Variants of an antibody Fv against a Nocardia GntR domain protein

The target was a GntR C-terminal domain-containing protein from Nocardia, and the sequence used may represent a single domain of it. The site was mostly helical, formed largely by residues near the N-terminus and a stretch in the middle of the chain.

Target sequence: MSWADFHARTDILHTVLDRAAGGDIARNPADPKLFENLPELNRLFGGPDGVLLALRHRWDNHLTVKLDHALAQGKSARQVYAELAAEQPALRAILDSYDTEHLIHRPQVRALAG

Starting Fv: VH: QVQLQESGPGLVKPSETLSLTCTVSGFGLFLQHWHWVRQAPGKGLEWLGVISFNGNTFYNTPFTSRLTISVDTSKNQFSLKLSSVTAADTAVYYCARSGLDRGLHWGQGTLVTVSS VL: EIVLTQSPDFQSVTPKEKVTITCRASQSVGTSLHWYQQKPDQSPKLLIKHASTLASGIPSRFSGSGSGTDFTLTINSLEAEDAATYYCQQNMFSPETFGQGTKLEIK

This is the structural model for those sequences.
Amino acid sequence: MSWADFHARTDILHTVLDRAAGGDIARNPADPKLFENLPELNRLFGGPDGVLLALRHRWDNHLTVKLDHALAQGKSARQVYAELAAEQPALRAILDSYDTEHLIHRPQVRALAG
Amino acid sequence: QVQLQESGPGLVKPSETLSLTCTVSGFGLFLQHWHWVRQAPGKGLEWLGVISFNGNTFYNTPFTSRLTISVDTSKNQFSLKLSSVTAADTAVYYCARSGLDRGLHWGQGTLVTVSS
Amino acid sequence: EIVLTQSPDFQSVTPKEKVTITCRASQSVGTSLHWYQQKPDQSPKLLIKHASTLASGIPSRFSGSGSGTDFTLTINSLEAEDAATYYCQQNMFSPETFGQGTKLEIK
């Protein structure tokens, strides 16, 4: 992966989360404009499904780390989930609007999302 | 609050391998970029390299033969190995993360002295 | 490799004055230039990201401007706690590089 591609992937994810945080898309996270005008998206992610899987992995990894601290903090798994959702509302809104469960089991999509 | 904590030996003998670990708390490694930067006493900042959670790495040119950065997502850690050290490698070593905003957020730093 | 050249290397400044620090890149880095403050015996702290965006928790007396090759960090009405070394950093290109630093002291 080139340096340019490394950062272009980061910029796409930043743009998608930014769009989901504001404007009309924040009120409708399933809006297809979420992925519009991202010319490198197909090459770098294989399409919107690759972006969604990357965002799902980010959520799952962050949640796992917070759960590892849950016993030490006296918090339930439900409290940890609620805290993370409040910290990252745009990410949670996208993941609530799109079914990513079936994407986890498609190796080609996982490889491009990674 | 995300915290980055460097750990490892503060003293390393010449010709040996410098090995450091950065432990990340309160934050997952995915979609983050994990950097090592160093600062020799009284000198400026020198970028060593970066790794993603997927193991994609980029190293600063003088270090490509001696530097290895690795990630362990199960431990929420990333690490640095710098082989064949000399006194010129004496520095404060920082781990840092960059998120989607590309700005660096720094750990506390750990001094490593290379001395007989 | 992108060389970042800061000016000045050192400046002694009276409190409440305006301070300007420049960073010049050897080729265009777009807006992928960031500014850090490092106080003695401390880690660097992010001040300005993407040339002009103030980082969270940073006082509004700090601002940044520029794109391409010429960048400026401005401190309006310097305070005593602003005595530090300031670094610019580019991450448009690998390797990422830092300027040589600008040390500010209070007169």

Numbering runs sequentially along each chain, not by an antibody scheme, and the Fv's residues are marked VH or VL. All structures and binding effects described here, however plausible, were predicted rather than measured. Each variant was made from the best design so far, called the reference, and compared with it.

1. VH H33L with VH F58Q was strongly disfavored by the calculation. In the starting Fv, VH His33 in CDR-H1 lay against target Phe6 and hydrogen-bonded to Thr10, while VH Phe58 in CDR-H2 covered target Ser2, Trp3 and Phe6. The variant could not be placed reliably. Removing both rings probably deprived this aromatic patch of partners, though neither mutation could be blamed alone.

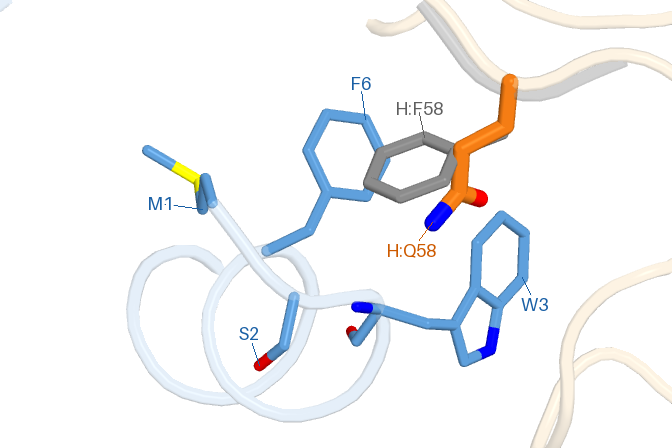
VH F58Q overlaid on the reference pose near target Ser2, Trp3 and Phe6, with the old side chain gray, the new one orange and target residues blue. Throughout, dashed lines are the polar contacts of just the one model drawn; the text counts only contacts that most of the models share.

2. VH N54R, in CDR-H2, was expected to hurt. The asparagine had hydrogen-bonded to the backbone of target Gly114, and the variant yielded no dependable pose. A long, positive side chain may have been a poor match for this spot.

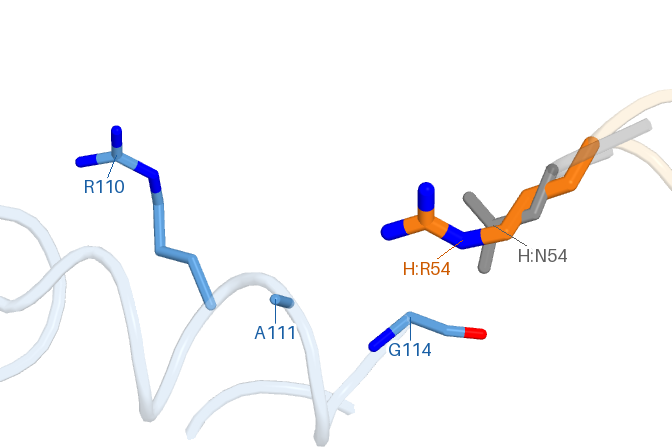
VH N54R beside target Arg110, Ala111 and Gly114.

3. VL S94Q, in CDR-L3, was computed to be highly unfavorable. The small serine had rested against target Trp3, and with glutamine the binding mode became uncertain, perhaps because the longer side chain lacked room.

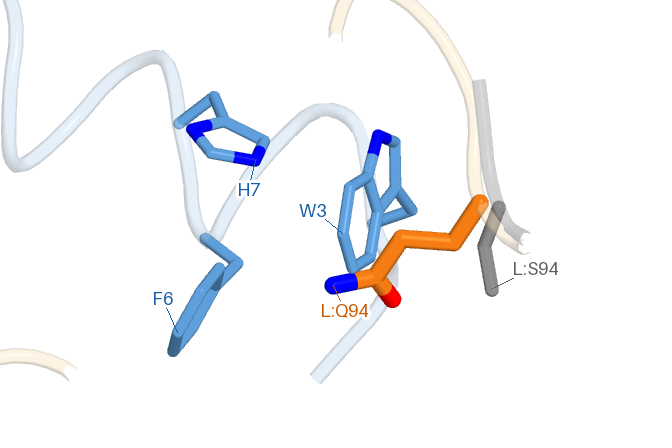
VL S94Q overlaid on the reference pose, with target Trp3, Phe6 and His7.

4. The calculation strongly disfavored VH R102S in CDR-H3. Arginine had lain along target His7 and formed a salt bridge with Asp11. No convincing complex emerged with serine, which was presumably too short to do either job.

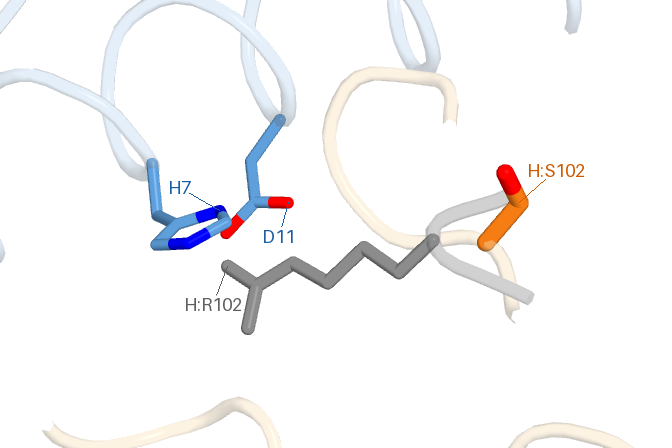
VH R102S overlaid on the reference pose, with target His7 and Asp11.

5. VH N54F was expected to help, and this variant became the reference. In place of the hydrogen bond to target Gly114, the ring made contact with target Arg9, Leu13, Ala54, Ala113 and Gly114. Burying this largely nonpolar surface probably outweighed the lost bond, even though VH Phe30 also left target His57 and VH Leu100 left target Thr10.

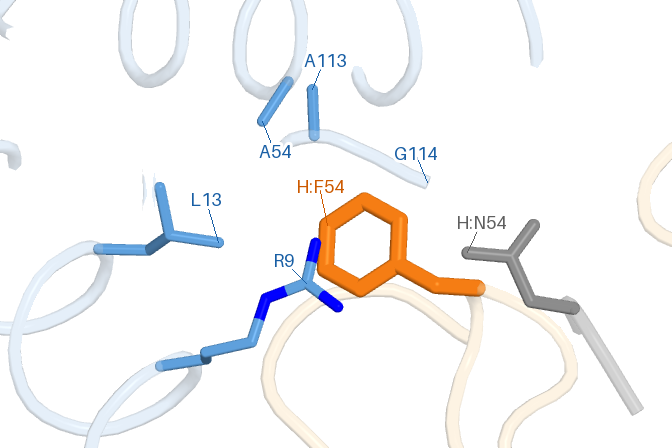
VH N54F among target Arg9, Leu13, Ala54, Ala113 and Gly114.

6. VH H33G was computed to be unfavorable. Histidine had touched target Phe6 and His7 and hydrogen-bonded to Thr10, whereas glycine only grazed Phe6. The Fv shifted, and VL Asn91 lost its backbone hydrogen bond to target Trp3. A ring able both to pack and to bond seemed to steady the wider interface.

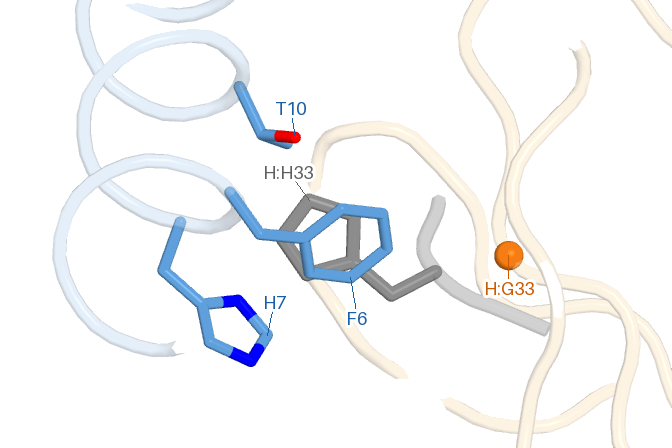
VH H33G with target Phe6, His7 and Thr10.

7. VL S94G was disfavored by the calculation. Glycine kept little of serine's contact with target Trp3. Other losses included the packing of VH Val50 on that tryptophan and the salt bridge from VH Arg102 to target Asp11. Taken with variant 3, this suggested that the position needed a side chain, but a small one.

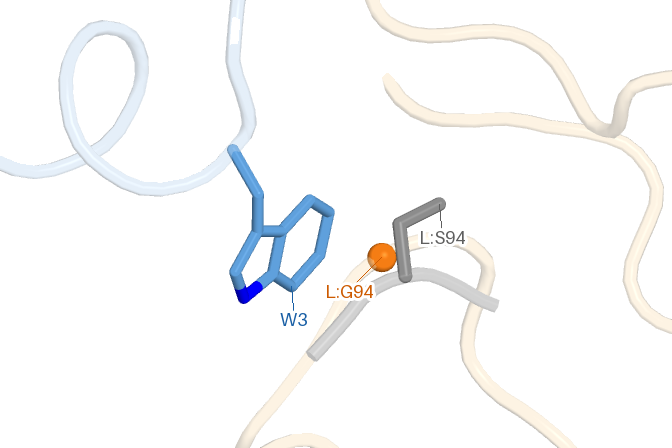
VL S94G next to target Trp3.

8. VH N56S, in CDR-H2, was expected to hurt considerably. Asparagine had sat against target Met1 and Phe6, and the serine variant had no trustworthy pose. Shorter reach may have mattered, but these contacts did not explain so large an effect.

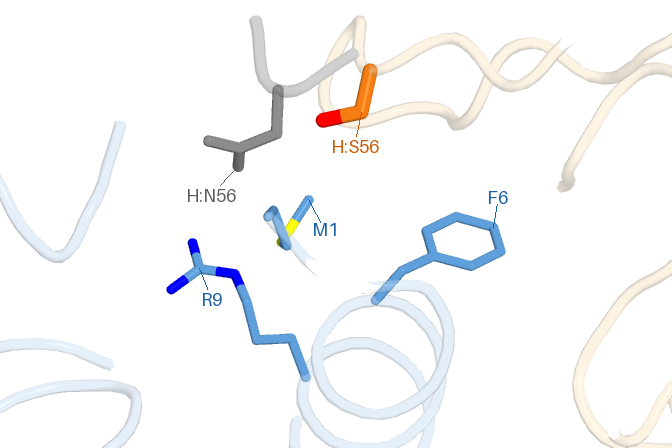
VH N56S with target Met1, Phe6 and Arg9.

9. Combining VH F54G with VL S94R was computed to be very unfavorable. Glycine removed the ring that had lain among target Arg9, Leu13, Ala54 and the C-terminal residues, while arginine put bulk and charge where serine had met target Trp3. The complex could not be modelled with confidence, and either mutation might have been responsible.

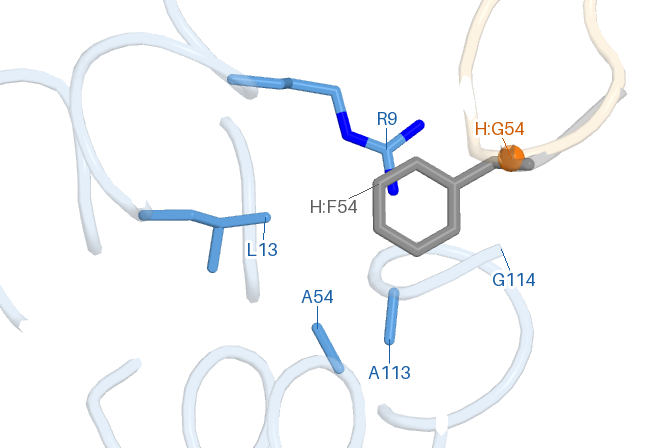
VH F54G overlaid on the reference pose, with target Arg9, Leu13, Ala54, Ala113 and Gly114.

10. VH S52D with VH R102Y was favored by the calculation, and both were carried forward. In CDR-H2, aspartate retained serine's contact with target Phe6. Tyrosine gave up arginine's salt bridge but lay across target His7, Thr10 and Asp11, hydrogen-bonding to Asp11 and the His7 backbone. Reach and hydrogen bonding thus appeared able to replace charge. The pose also moved: VH Leu29 and Phe30 gained backbone hydrogen bonds to target Asn61, while VH Phe54 left target Arg9 and Gly114. The gain could not be assigned to either mutation alone.

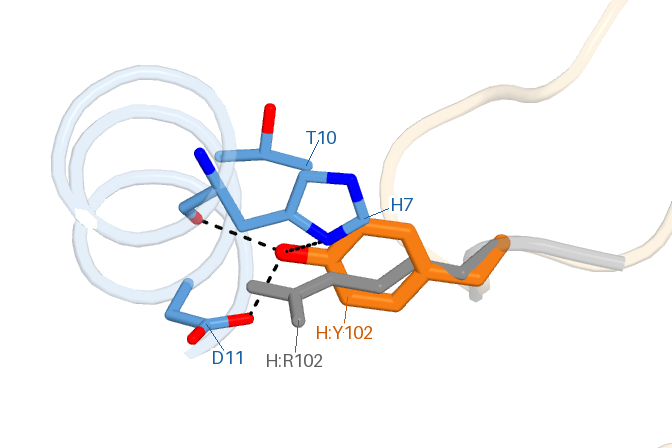
VH R102Y with target His7, Thr10 and Asp11, the earlier Fv overlaid on the new pose.

11. VH L100T, in CDR-H3, was expected to hurt. Leucine had spanned target Thr10, Leu13, His14 and Arg58, but threonine reached only His14, and nearby VH Tyr102 lost contact with target Thr10. The shorter, more polar side chain likely left this helical surface poorly covered.

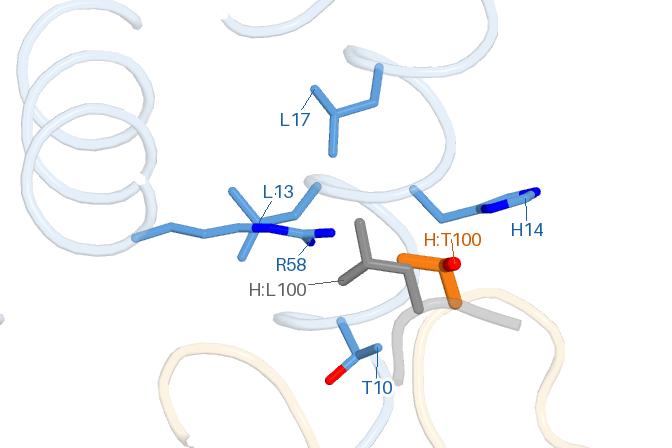
VH L100T facing target Thr10, Leu13, His14 and Arg58.

12. The calculation disfavored VH G28A in CDR-H1. Glycine had only skimmed target Asn61, His62 and Val65. Alanine pressed on His62, but VH Leu29 and Phe30 lost their backbone hydrogen bonds to target Asn61. Glycine may have permitted a loop shape worth more than the added packing.

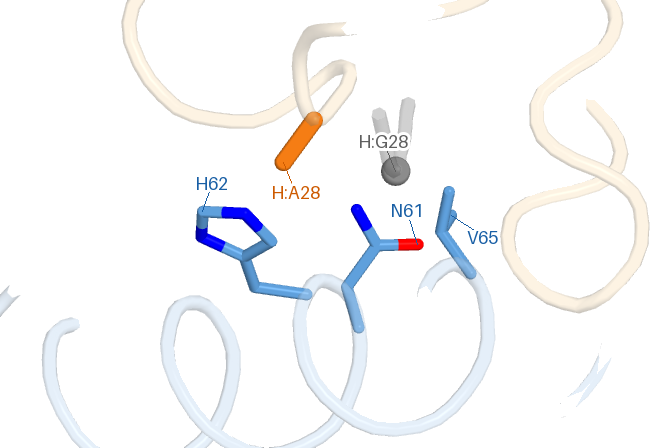
VH G28A near target Asn61, His62 and Val65.

13. VH N56R was computed to be strongly unfavorable. Arginine kept asparagine's contact with target Met1, lost the one with Phe6, and brought its positive charge close to target Arg9. Repulsion was a likely cause, and VH Tyr102 also lost its bond to the backbone of target His7.

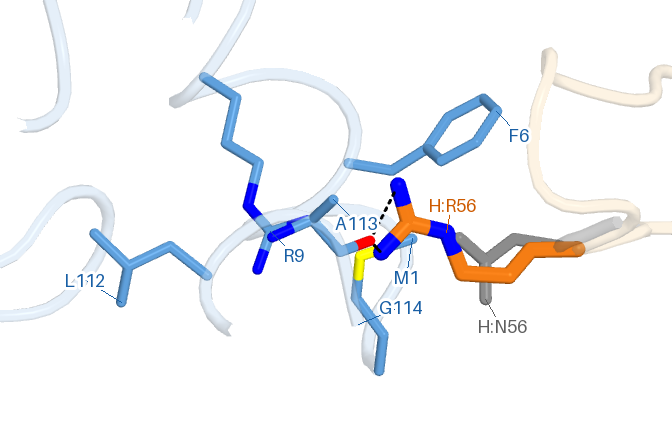
VH N56R with target Met1, Phe6, Arg9 and the C-terminal residues.

14. VH F54E with VL N91G was expected to hurt. Glutamate traded the ring's contact with target Ala113 for a salt bridge to Arg9. In CDR-L3, asparagine had made a backbone hydrogen bond to target Trp3 and leaned on His7, and glycine scarcely reached either. The new charge pair apparently did not repay the combined losses, although its own effect was not isolated.

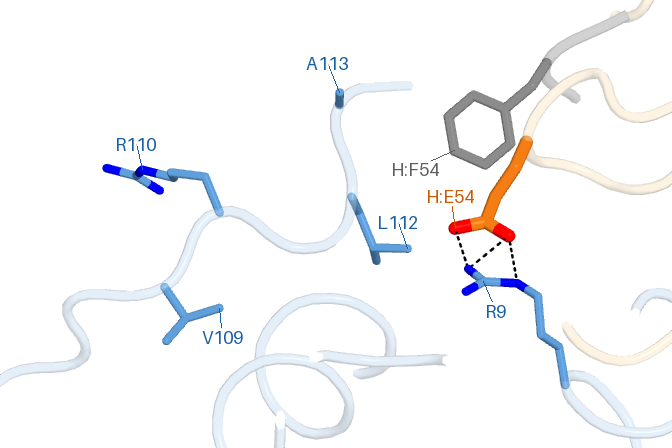
VH F54E near target Arg9, Leu112 and Ala113.

15. VL S94L was heavily disfavored by the calculation. With leucine replacing the serine beside target Trp3, the Fv had no reliable placement. Since nonpolar leucine fared like polar glutamine, size seemed a likelier problem than polarity.

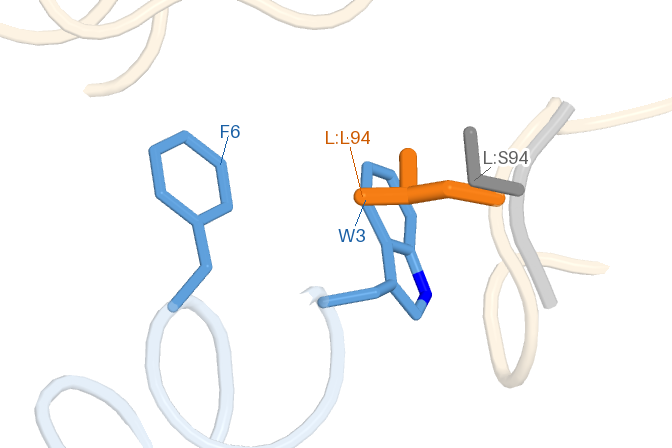
VL S94L overlaid on the reference pose, with target Trp3 and Phe6.

16. VH F27E, in CDR-H1, was computed to be favorable and was carried forward. Phenylalanine had contacted target His62. Glutamate kept that contact and also lay against target Arg58, forming a salt bridge. VH Gln32 and the VH Phe30 backbone engaged the same arginine, and VH Gly26 gained a backbone hydrogen bond to target His62. The complementary charge probably helped seat the whole loop.

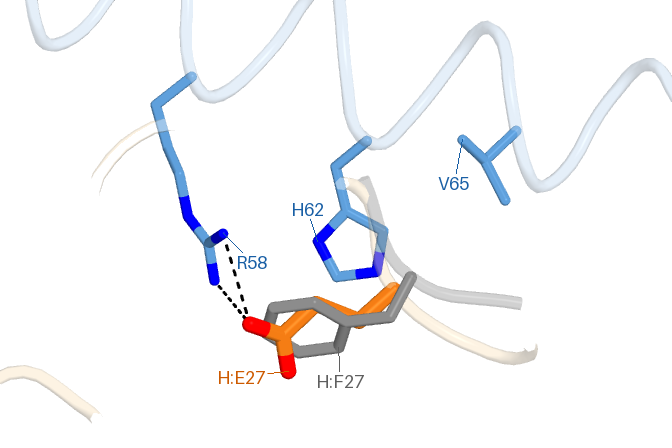
VH F27E with target Arg58, His62 and Val65.

17. VH E27Y with VH G28N was disfavored by the calculation. Tyrosine still touched target His62 but lacked the salt bridge to Arg58, while asparagine made a backbone hydrogen bond to that arginine, which glycine had only brushed. The pose changed, breaking the backbone bonds from VH Gly26 and Leu29 to target His62 and Asn61. Lost charge, lost flexibility or both could have been the cause.

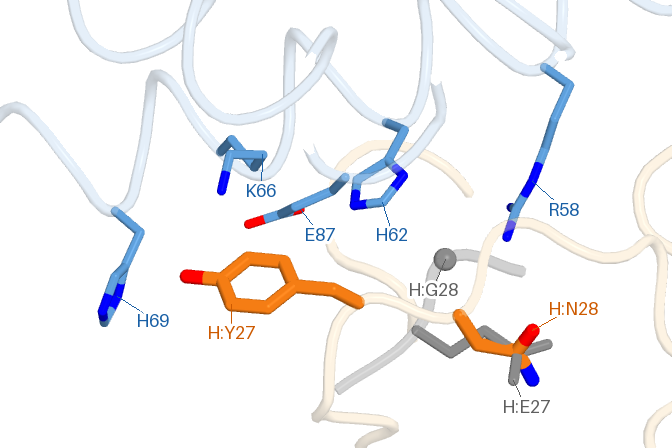
VH E27Y and G28N near target Arg58, His62 and Lys66, the earlier Fv overlaid on the new pose.

18. VH L31S, in CDR-H1, was expected to hurt. Leucine had nestled among target Leu13, Ala54 and Arg58, whereas serine made only marginal contact with Arg58. VH Glu27, Phe30 and Gln32 also lost interactions with that arginine, suggesting that the leucine had been a hydrophobic anchor for the loop.

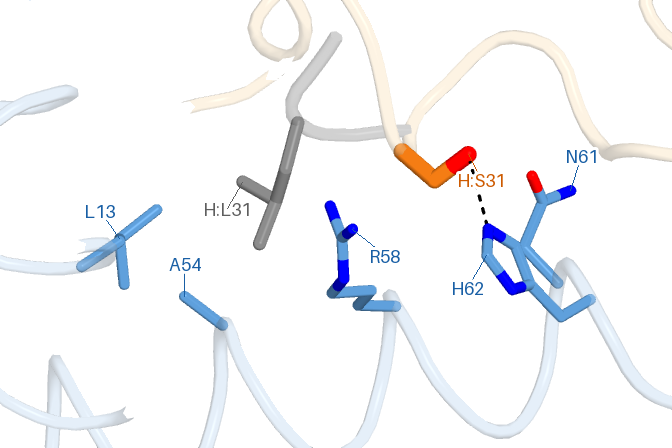
VH L31S facing target Leu13, Ala54 and Arg58.

The best design overall was variant 16, which carried VH F27E, S52D, N54F and R102Y with an unchanged VL. The calculation strongly favored it over the starting Fv, and its interface was predicted with confidence.

Final Fv: VH: QVQLQESGPGLVKPSETLSLTCTVSGEGLFLQHWHWVRQAPGKGLEWLGVIDFFGNTFYNTPFTSRLTISVDTSKNQFSLKLSSVTAADTAVYYCARSGLDYGLHWGQGTLVTVSS VL: EIVLTQSPDFQSVTPKEKVTITCRASQSVGTSLHWYQQKPDQSPKLLIKHASTLASGIPSRFSGSGSGTDFTLTINSLEAEDAATYYCQQNMFSPETFGQGTKLEIK

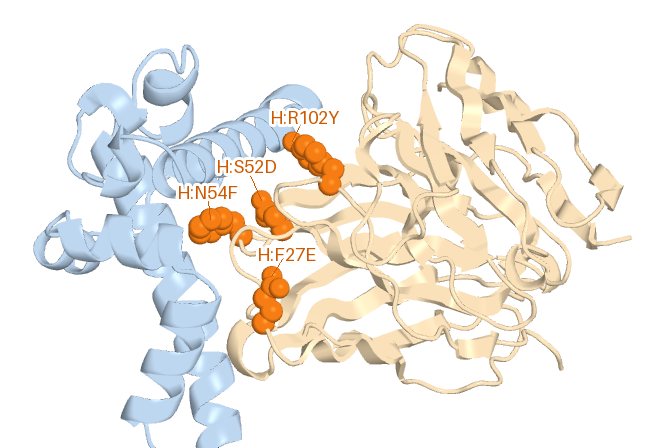
The final complex, with the target pale blue, the Fv pale orange and side chains that differ from the start shown as orange spheres.

At the target's N-terminal end, the predictions favored close packing around Trp3 and Phe6. VH Trp47, Val50 and Phe58 supplied nonpolar surface, VH His33 added a ring with a hydrogen bond to target Thr10, and a small serine suited VL 94. Farther along that helix, they favored leucine at VH 100 and a large side chain at VH 102 able to cover target His7 and bond to Asp11. In CDR-H2 they preferred phenylalanine at VH 54 and asparagine at VH 56. Aspartate at VH 52 paired with target Arg9 in the final model, but was tested only alongside VH Tyr102.

Around target Arg58, Asn61 and His62, the predictions favored a CDR-H1 loop close enough for backbone hydrogen bonds, with an acidic side chain at VH 27, glycine at VH 28 and a hydrophobic anchor at VH 31. Across the site, they disfavored bulk or glycine at VL 94, arginine at VH 54 or 56, and trimming the side chains at VH 31, 33, 56, 100 or 102.